# Fitting an antibody to a DUF2750 domain

This site on a bacterial DUF2750 domain-containing protein poses a problem of mixed chemistry. Exposed phenylalanine and leucine side chains sit among glutamates and lysines, so a binder must cover greasy surface without stripping water from charges it cannot pair.

The target sequence: MSDPLDNIAQFTPEQRLSYLVKECILNKQVWILTDQDGCVMLNTEDEDCTPVWPNEDFAKAWATGDWSECEPKAIDLKTWHSRWTQGLEDDDVAIAVFPSENEEGLVISAQEFDFELKTKARK

The starting antibody Fv: VH: QVQLQESGPGLVKPSQTLSLTCSFSGFSLSEDFVVVGWIRQPSGKGLEWLAYIAGNDYAEYNPSLKSRLTISKDTSKNQVSLKITSVTAADTAVYFCARAKLLNLDYWGQGTLVTVSS VL: DIQMTQSTSSLSASVGDRVTITCRASQRIGKNFAWYQQKPGKAVKLLIYYASTLQSGVPSRFSGSGSGTDYTLTISSLQQEDFATYFCQQTAKLPFTFGQGTKLEIK

Modelled complex:
Amino acid sequence: MSDPLDNIAQFTPEQRLSYLVKECILNKQVWILTDQDGCVMLNTEDEDCTPVWPNEDFAKAWATGDWSECEPKAIDLKTWHSRWTQGLEDDDVAIAVFPSENEEGLVISAQEFDFELKTKARK
Amino acid sequence: QVQLQESGPGLVKPSQTLSLTCSFSGFSLSEDFVVVGWIRQPSGKGLEWLAYIAGNDYAEYNPSLKSRLTISKDTSKNQVSLKITSVTAADTAVYFCARAKLLNLDYWGQGTLVTVSS
Amino acid sequence: DIQMTQSTSSLSASVGDRVTITCRASQRIGKNFAWYQQKPGKAVKLLIYYASTLQSGVPSRFSGSGSGTDYTLTISSLQQEDFATYFCQQTAKLPFTFGQGTKLEIK
Repeated sequence: MSDPLDNIAQFTPEQRLSYLVKECILNKQVWILTDQDGCVMLNTEDEDCTPVWPNEDFAKAWATGDWSECEPKAIDLKTWHSRWTQGLEDDDVAIAVFPSENEEGLVISAQEFDFELKTKARK
Repeated sequence: QVQLQESGPGLVKPSQTLSLTCSFSGFSLSEDFVVVGWIRQPSGKGLEWLAYIAGNDYAEYNPSLKSRLTISKDTSKNQVSLKITSVTAADTAVYFCARAKLLNLDYWGQGTLVTVSS
Repeated sequence: DIQMTQSTSSLSASVGDRVTITCRASQRIGKNFAWYQQKPGKAVKLLIYYASTLQSGVPSRFSGSGSGTDYTLTISSLQQEDFATYFCQQTAKLPFTFGQGTKLEIK
């Protein structure tokens, strides 16, 4: 049987977003990385973004090198919808979708990520 | 071959309820990142977003119109409907349904004109 | 509401011209921005999404740029079929507002 992690390594950027959204809904939380100054920020040529992951293990796996002292943190989905989405939008910070060592993934707005979570949620 | 087609009454009297149906093919509301929505355009004017609906019945409305709007779906028929209550002449417009993927309106219907007149 | 302003409502140009259409957001929207083309009697077409990504099937003479609040659609060599009305839209914050449109007319 193939390892589920082997399948994820072959995911397209859209498939990584789909996986992220489904896992966040299933587990009712969004995983970020934090340091002593707050949540980790990635600066691209075009925009600032904060990375998010489906679970703790993926966040830990990414936290190497310059980020090795960062700690994974779970934000419950209710708090994400009510406070984090607005906070990130107010600070003009986008979402880096489920990055890995070899793939940075999509960059989408906090509002779009929030919308996608709502369109997949169970009633 | 994604296609969407609007149907509506053509003429509606003031104070009545305007009902619109969007019939679509070539995709399903169960697909990832897909919603169907409604946009309108009064004659010679710009586009106004009205509402989106997702496969799980999650809906968003333009806040300025929310008290008068209801969007719904019938998944078995691949249809989305919009109702606008208490119409006035200001609701006269061409009404479009469209698919959004990741909030980008990548396929639109041809539009249907609705005139609100006595 | 985020207001999207297309300062030019009408623009005249000739086939072969380079044309630039602008759109400005009343607050920062990042890359949550798209361009649409409308012709009478035809379905509206998505041209550019995420500010600069060309939609599949759209000719490469179309390009988009911008981030933050100021956005530009460029047509590098205008063709007869490009005479249309062009709308911008933001998707950063509800309601997802459109610009008023820029009509591109034959000179």

Binder residues are marked HC (heavy chain) or LC (light chain), and unmarked residues belong to the target. Numbering runs sequentially along each chain rather than by an antibody scheme. Each mutant was compared with the parent, the best design up to that point. All structures and outcomes were computed, and none was measured in an assay.

1. LC L94→F replaced a CDR-L3 leucine that only grazed Q111. Versus the parent, this mutant was probably the stronger binder in the prediction, and it was carried forward. The phenylalanine lay against F115 and made a backbone hydrogen bond to Q111. The larger ring likely reached hydrophobic surface that leucine had missed.

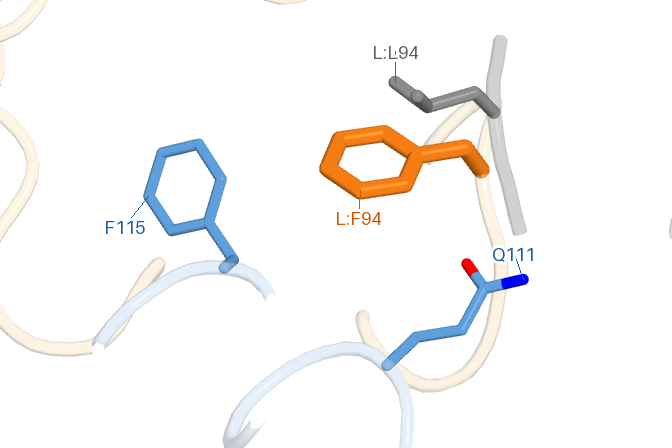
LC L94→F beside Q111 and F115, with the old side chain gray, the new one orange and target residues blue. In every panel, a dashed line is a polar contact in that particular model; some don't hold up in repeat predictions, and the text doesn't count them.

2. HC L102→R changed a CDR-H3 leucine that rested against E14. The mutant was expected to bind more tightly and became the parent. Arginine lay along E112 and formed a salt bridge with it, while LC R28 paired with D92 and LC N32 gained hydrogen bonds to E89 and S109. A positive charge plausibly suited these acidic surroundings better than a hydrocarbon.

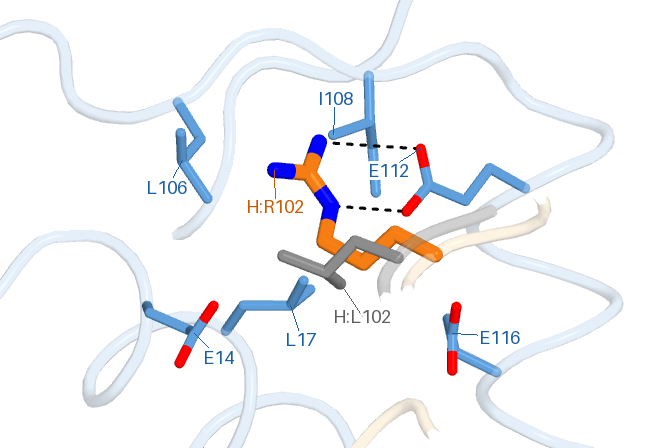
HC L102→R with E14, L17, E112 and E116.

3. HC N56→W replaced a CDR-H2 asparagine that hydrogen-bonded to the backbone of K118, T119 and A121. By the model's reckoning, the mutant was as good a binder as the parent, which stayed. Tryptophan kept the bond to T119 and leaned on T119 and K120, perhaps trading polar contacts for buried surface.

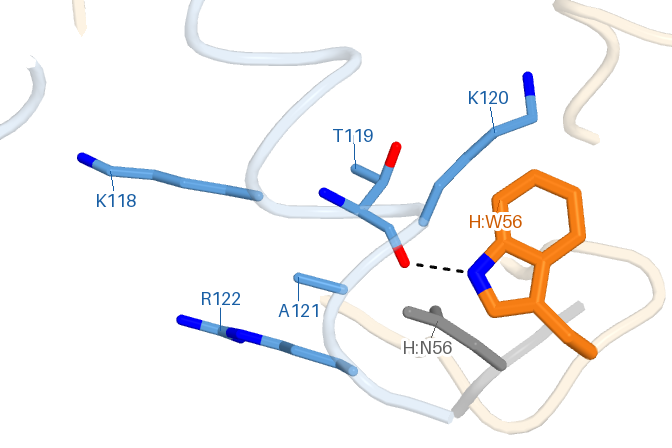
HC N56→W beside K118 through R122.

4. HC F33→G and HC R102→F came together. The CDR-H1 phenylalanine had touched E14, L17, S18 and E116, and the arginine had paired with E112. The mutant was predicted to be much the weaker binder and was dropped. Glycine only skimmed the target, the new ring met L17 and E116, and HC D32 lost its bonds to S18 and K120. Both the missing ring and the missing charge could have contributed.

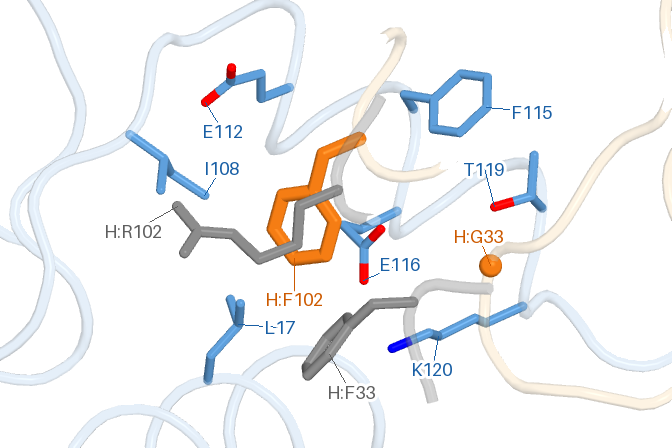
HC F33→G and HC R102→F with L17, E112, F115 and E116.

5. HC R102→F was next combined with LC K31→S in CDR-L1, replacing salt-bridge partners of E112 and D46, respectively. This mutant was expected to bind far less tightly and was set aside. The binder shifted, with phenylalanine against E14 and L17 and serine just brushing E47 and V107. Removing positive charges from an acidic face was a likely cause, though neither replacement was tested alone.

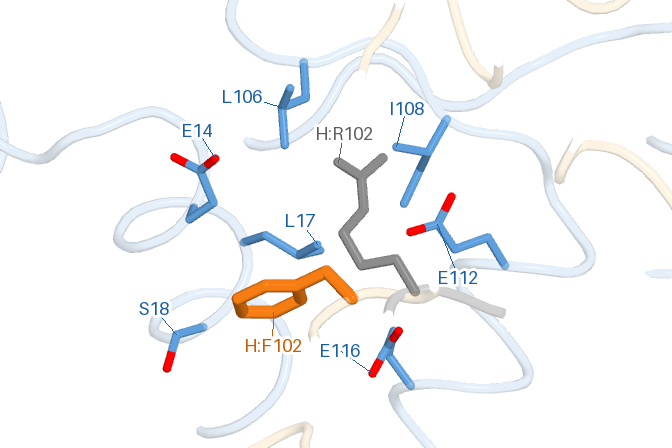
HC R102→F with E14, L17, E112 and E116.

6. LC Y50→H changed a CDR-L2 tyrosine that hydrogen-bonded to E47 and lay against E47, I108 and S109. The model rated the mutant about as good as the parent, which was retained. Histidine made no lasting contact, but HC R102 took over a salt bridge to E14 from HC K101, and HC E60 reached F115. These adjustments may have offset the loss.

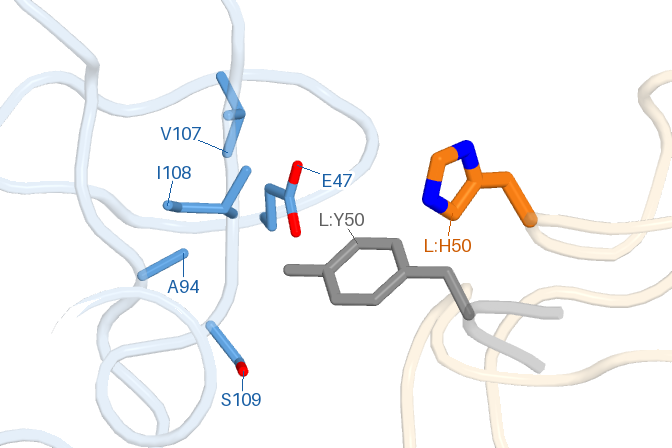
LC Y50→H with E47, I108 and S109.

7. HC N56→D put a carboxylate in place of the amide that bonded to the target's backbone. Predicted binding was about equal, so the parent stood. Aspartate, whose side chain cannot donate hydrogen bonds, only brushed T119 through K123. New contacts from LC N32 and LC T91 to Q111, and from LC F96 to F115, possibly compensated.

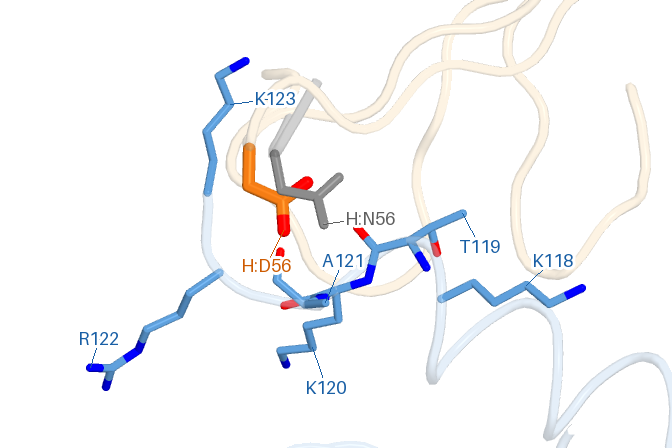
HC N56→D beside K118 through K123.

8. LC Y50→M exchanged the ring beside E47, I108 and S109 for a flexible, nonpolar chain. The mutant was expected to bind as well as the parent and was not adopted. Methionine found no stable partner, and HC R102 again paired with E14. The tyrosine's contacts appeared to be dispensable.

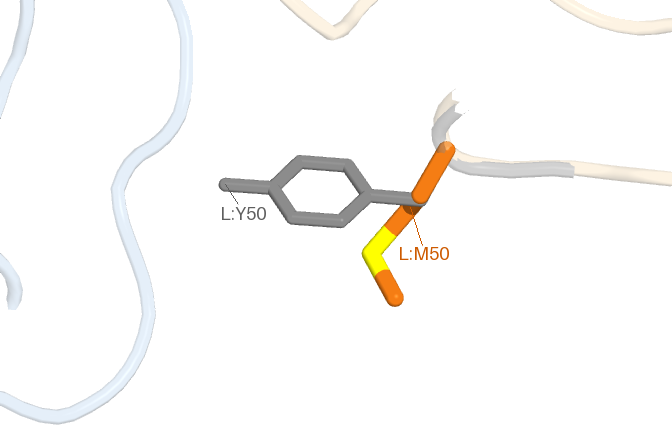
LC Y50→M, with the parent superimposed on the mutant's pose.

9. HC S30→D and HC F33→Q altered CDR-H1, where the serine grazed K120 and the ring covered E14, L17, S18 and E116. By the model's reckoning, this was a weaker binder, and it was discarded. Aspartate held no contact, glutamine rested against K120, and HC D32 lost its hold on S18 and K120. Loss of the ring was a plausible cause, but the pair left that unresolved.

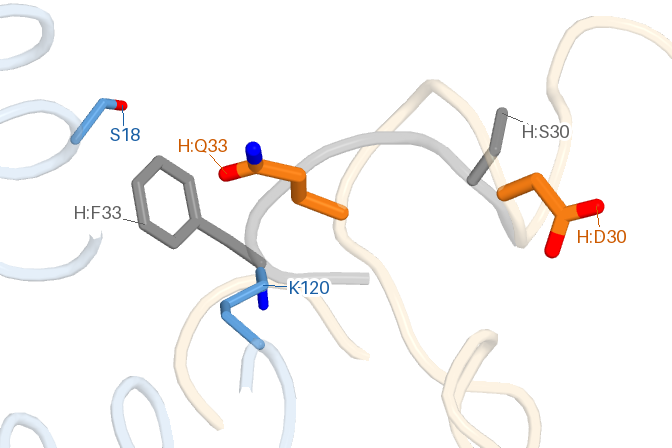
HC S30→D and HC F33→Q with S18 and K120, the parent overlaid on the mutant's pose.

10. LC Y50→V placed a small, branched side chain where tyrosine met E47, I108 and S109. The mutant was predicted to be an equally good binder, leaving the parent in place. Like histidine and methionine, valine made no persistent contact, further suggesting that this position contributed little on balance.

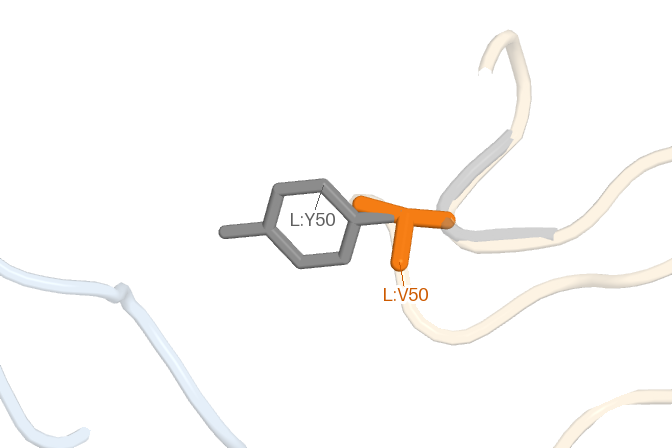
LC Y50→V, with the parent aligned to the mutant's pose.

11. HC E31→Y replaced a CDR-H1 glutamate in glancing contact with K120. The mutant was expected to bind less tightly and was dropped. Tyrosine found no steady partner, and neighboring HC D32 lost its bonds to S18 and K120, although HC D57 gained a salt bridge to K123. The effect may have been indirect, through the seating of the loop.

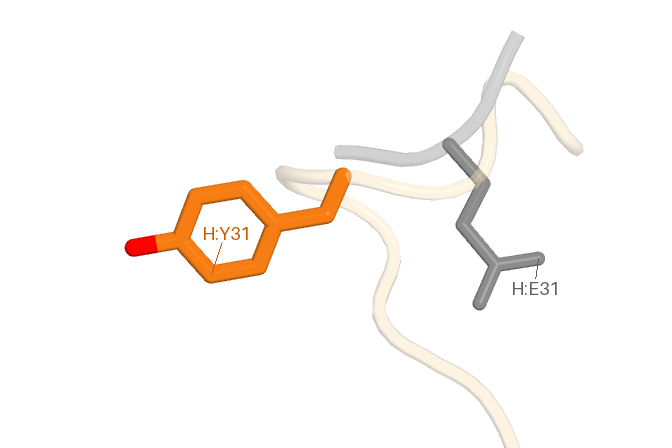
HC E31→Y, with the parent overlaid on the mutant's pose.

12. HC D32→W replaced the CDR-H1 aspartate that hydrogen-bonded to S18 and paired with K120. The model judged it as good a binder as the parent, which remained. Tryptophan spread across S18, V21, K22 and K120, so broad surface contact apparently could stand in for the polar bonds.

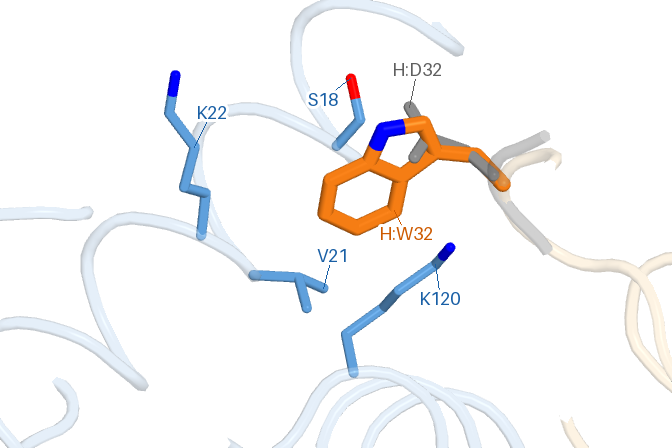
HC D32→W with S18, V21, K22 and K120.

13. HC S30→Y enlarged the serine that grazed K120. Versus the parent, computed binding was about the same, and the replacement was not kept. Tyrosine also only skimmed K120, as might be expected at the rim of an interface.

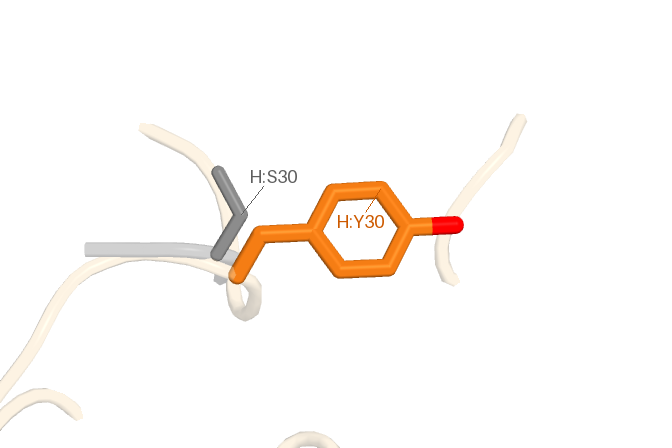
A close-up of HC S30→Y.

14. HC Y58→F and HC K101→Y changed a CDR-H2 tyrosine lying against F115, K118 and T119, and a CDR-H3 lysine paired with E14. The mutant was expected to bind more tightly and became the parent. Phenylalanine stayed against K118 and T119, while the new tyrosine hardly reached E14. HC R102 picked up the E14 salt bridge, and HC V35 met T119. The gain may have come from this resettling and could not be assigned to either replacement.

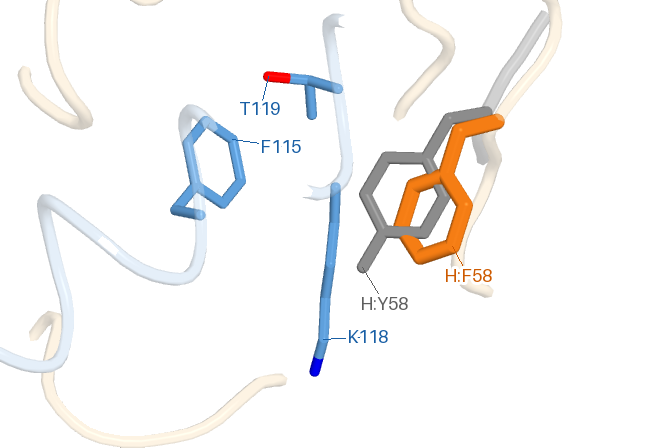
HC Y58→F with F115, K118 and T119.

15. HC N56→S shortened the side chain bonded to the backbone of K118, T119 and A121. By the model's reckoning, the mutant matched the new parent, which stayed. Serine kept the bonds to T119 and A121, so its hydroxyl seemed to do much of the amide's job.

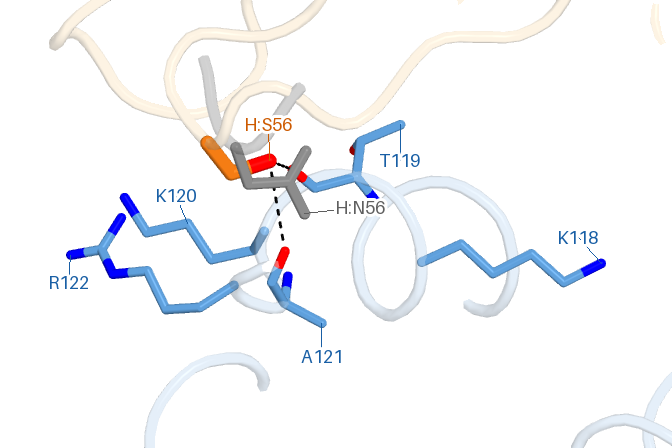
HC N56→S beside K118 through R122.

16. HC F33→D replaced the ring that now touched L17, S18 and E116. The mutant was predicted to be the weaker binder and was not kept. Aspartate formed a salt bridge with K120, while HC D32 lost its bonds to S18, K22 and K120. The new charge probably competed with its neighbor while giving up the ring's contacts.

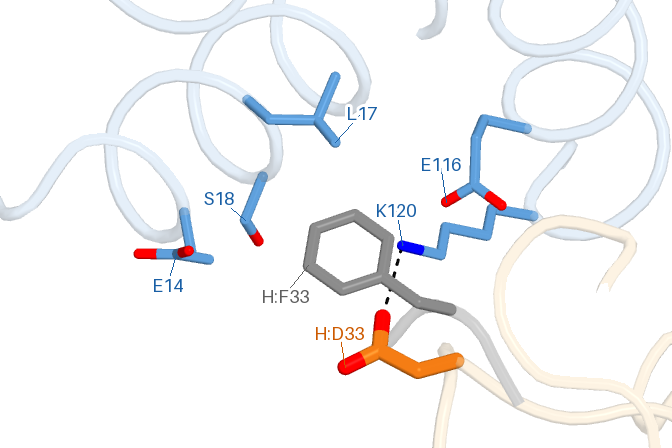
HC F33→D with L17, S18, E116 and K120.

The best design was mutant 14, carrying LC L94→F, HC L102→R, HC Y58→F and HC K101→Y. It was predicted to bind far better than the starting antibody, with a confidently modelled interface.

Its sequence: VH: QVQLQESGPGLVKPSQTLSLTCSFSGFSLSEDFVVVGWIRQPSGKGLEWLAYIAGNDFAEYNPSLKSRLTISKDTSKNQVSLKITSVTAADTAVYFCARAYRLNLDYWGQGTLVTVSS VL: DIQMTQSTSSLSASVGDRVTITCRASQRIGKNFAWYQQKPGKAVKLLIYYASTLQSGVPSRFSGSGSGTDYTLTISSLQQEDFATYFCQQTAKFPFTFGQGTKLEIK

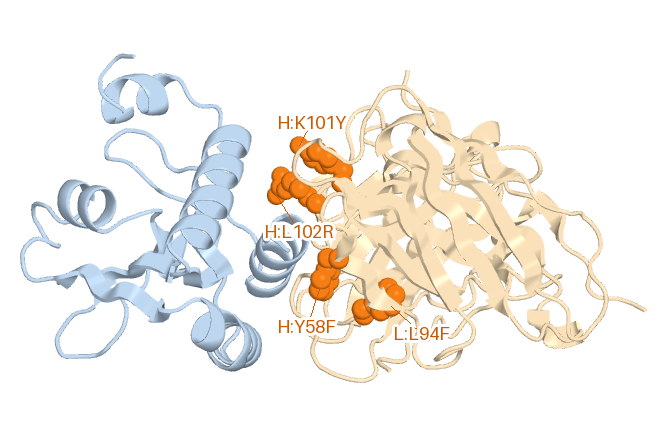
The final complex, with the target pale blue, the binder pale orange and side chains that differ from the start as orange spheres.

The predictions favored hydrophobic cover for F115 and T119, supplied by HC V35, HC Y52, HC F58, HC L103 and LC F96. They also preferred phenylalanine to leucine at LC 94, although its F115 contact did not persist in the final design. Beside this core, they favored an aromatic ring at HC 33, against L17 and S18, and arginine at HC 102, between E14 and E112. LC R28 and LC N32 added polar contacts to D92, E89 and S109.

HC 56 and LC 50 tolerated every replacement tried, and HC 32 accepted either aspartate or tryptophan. The predictions argued against small or polar residues at HC 33, tyrosine at HC 31, and combinations that removed the positive charge at HC 102.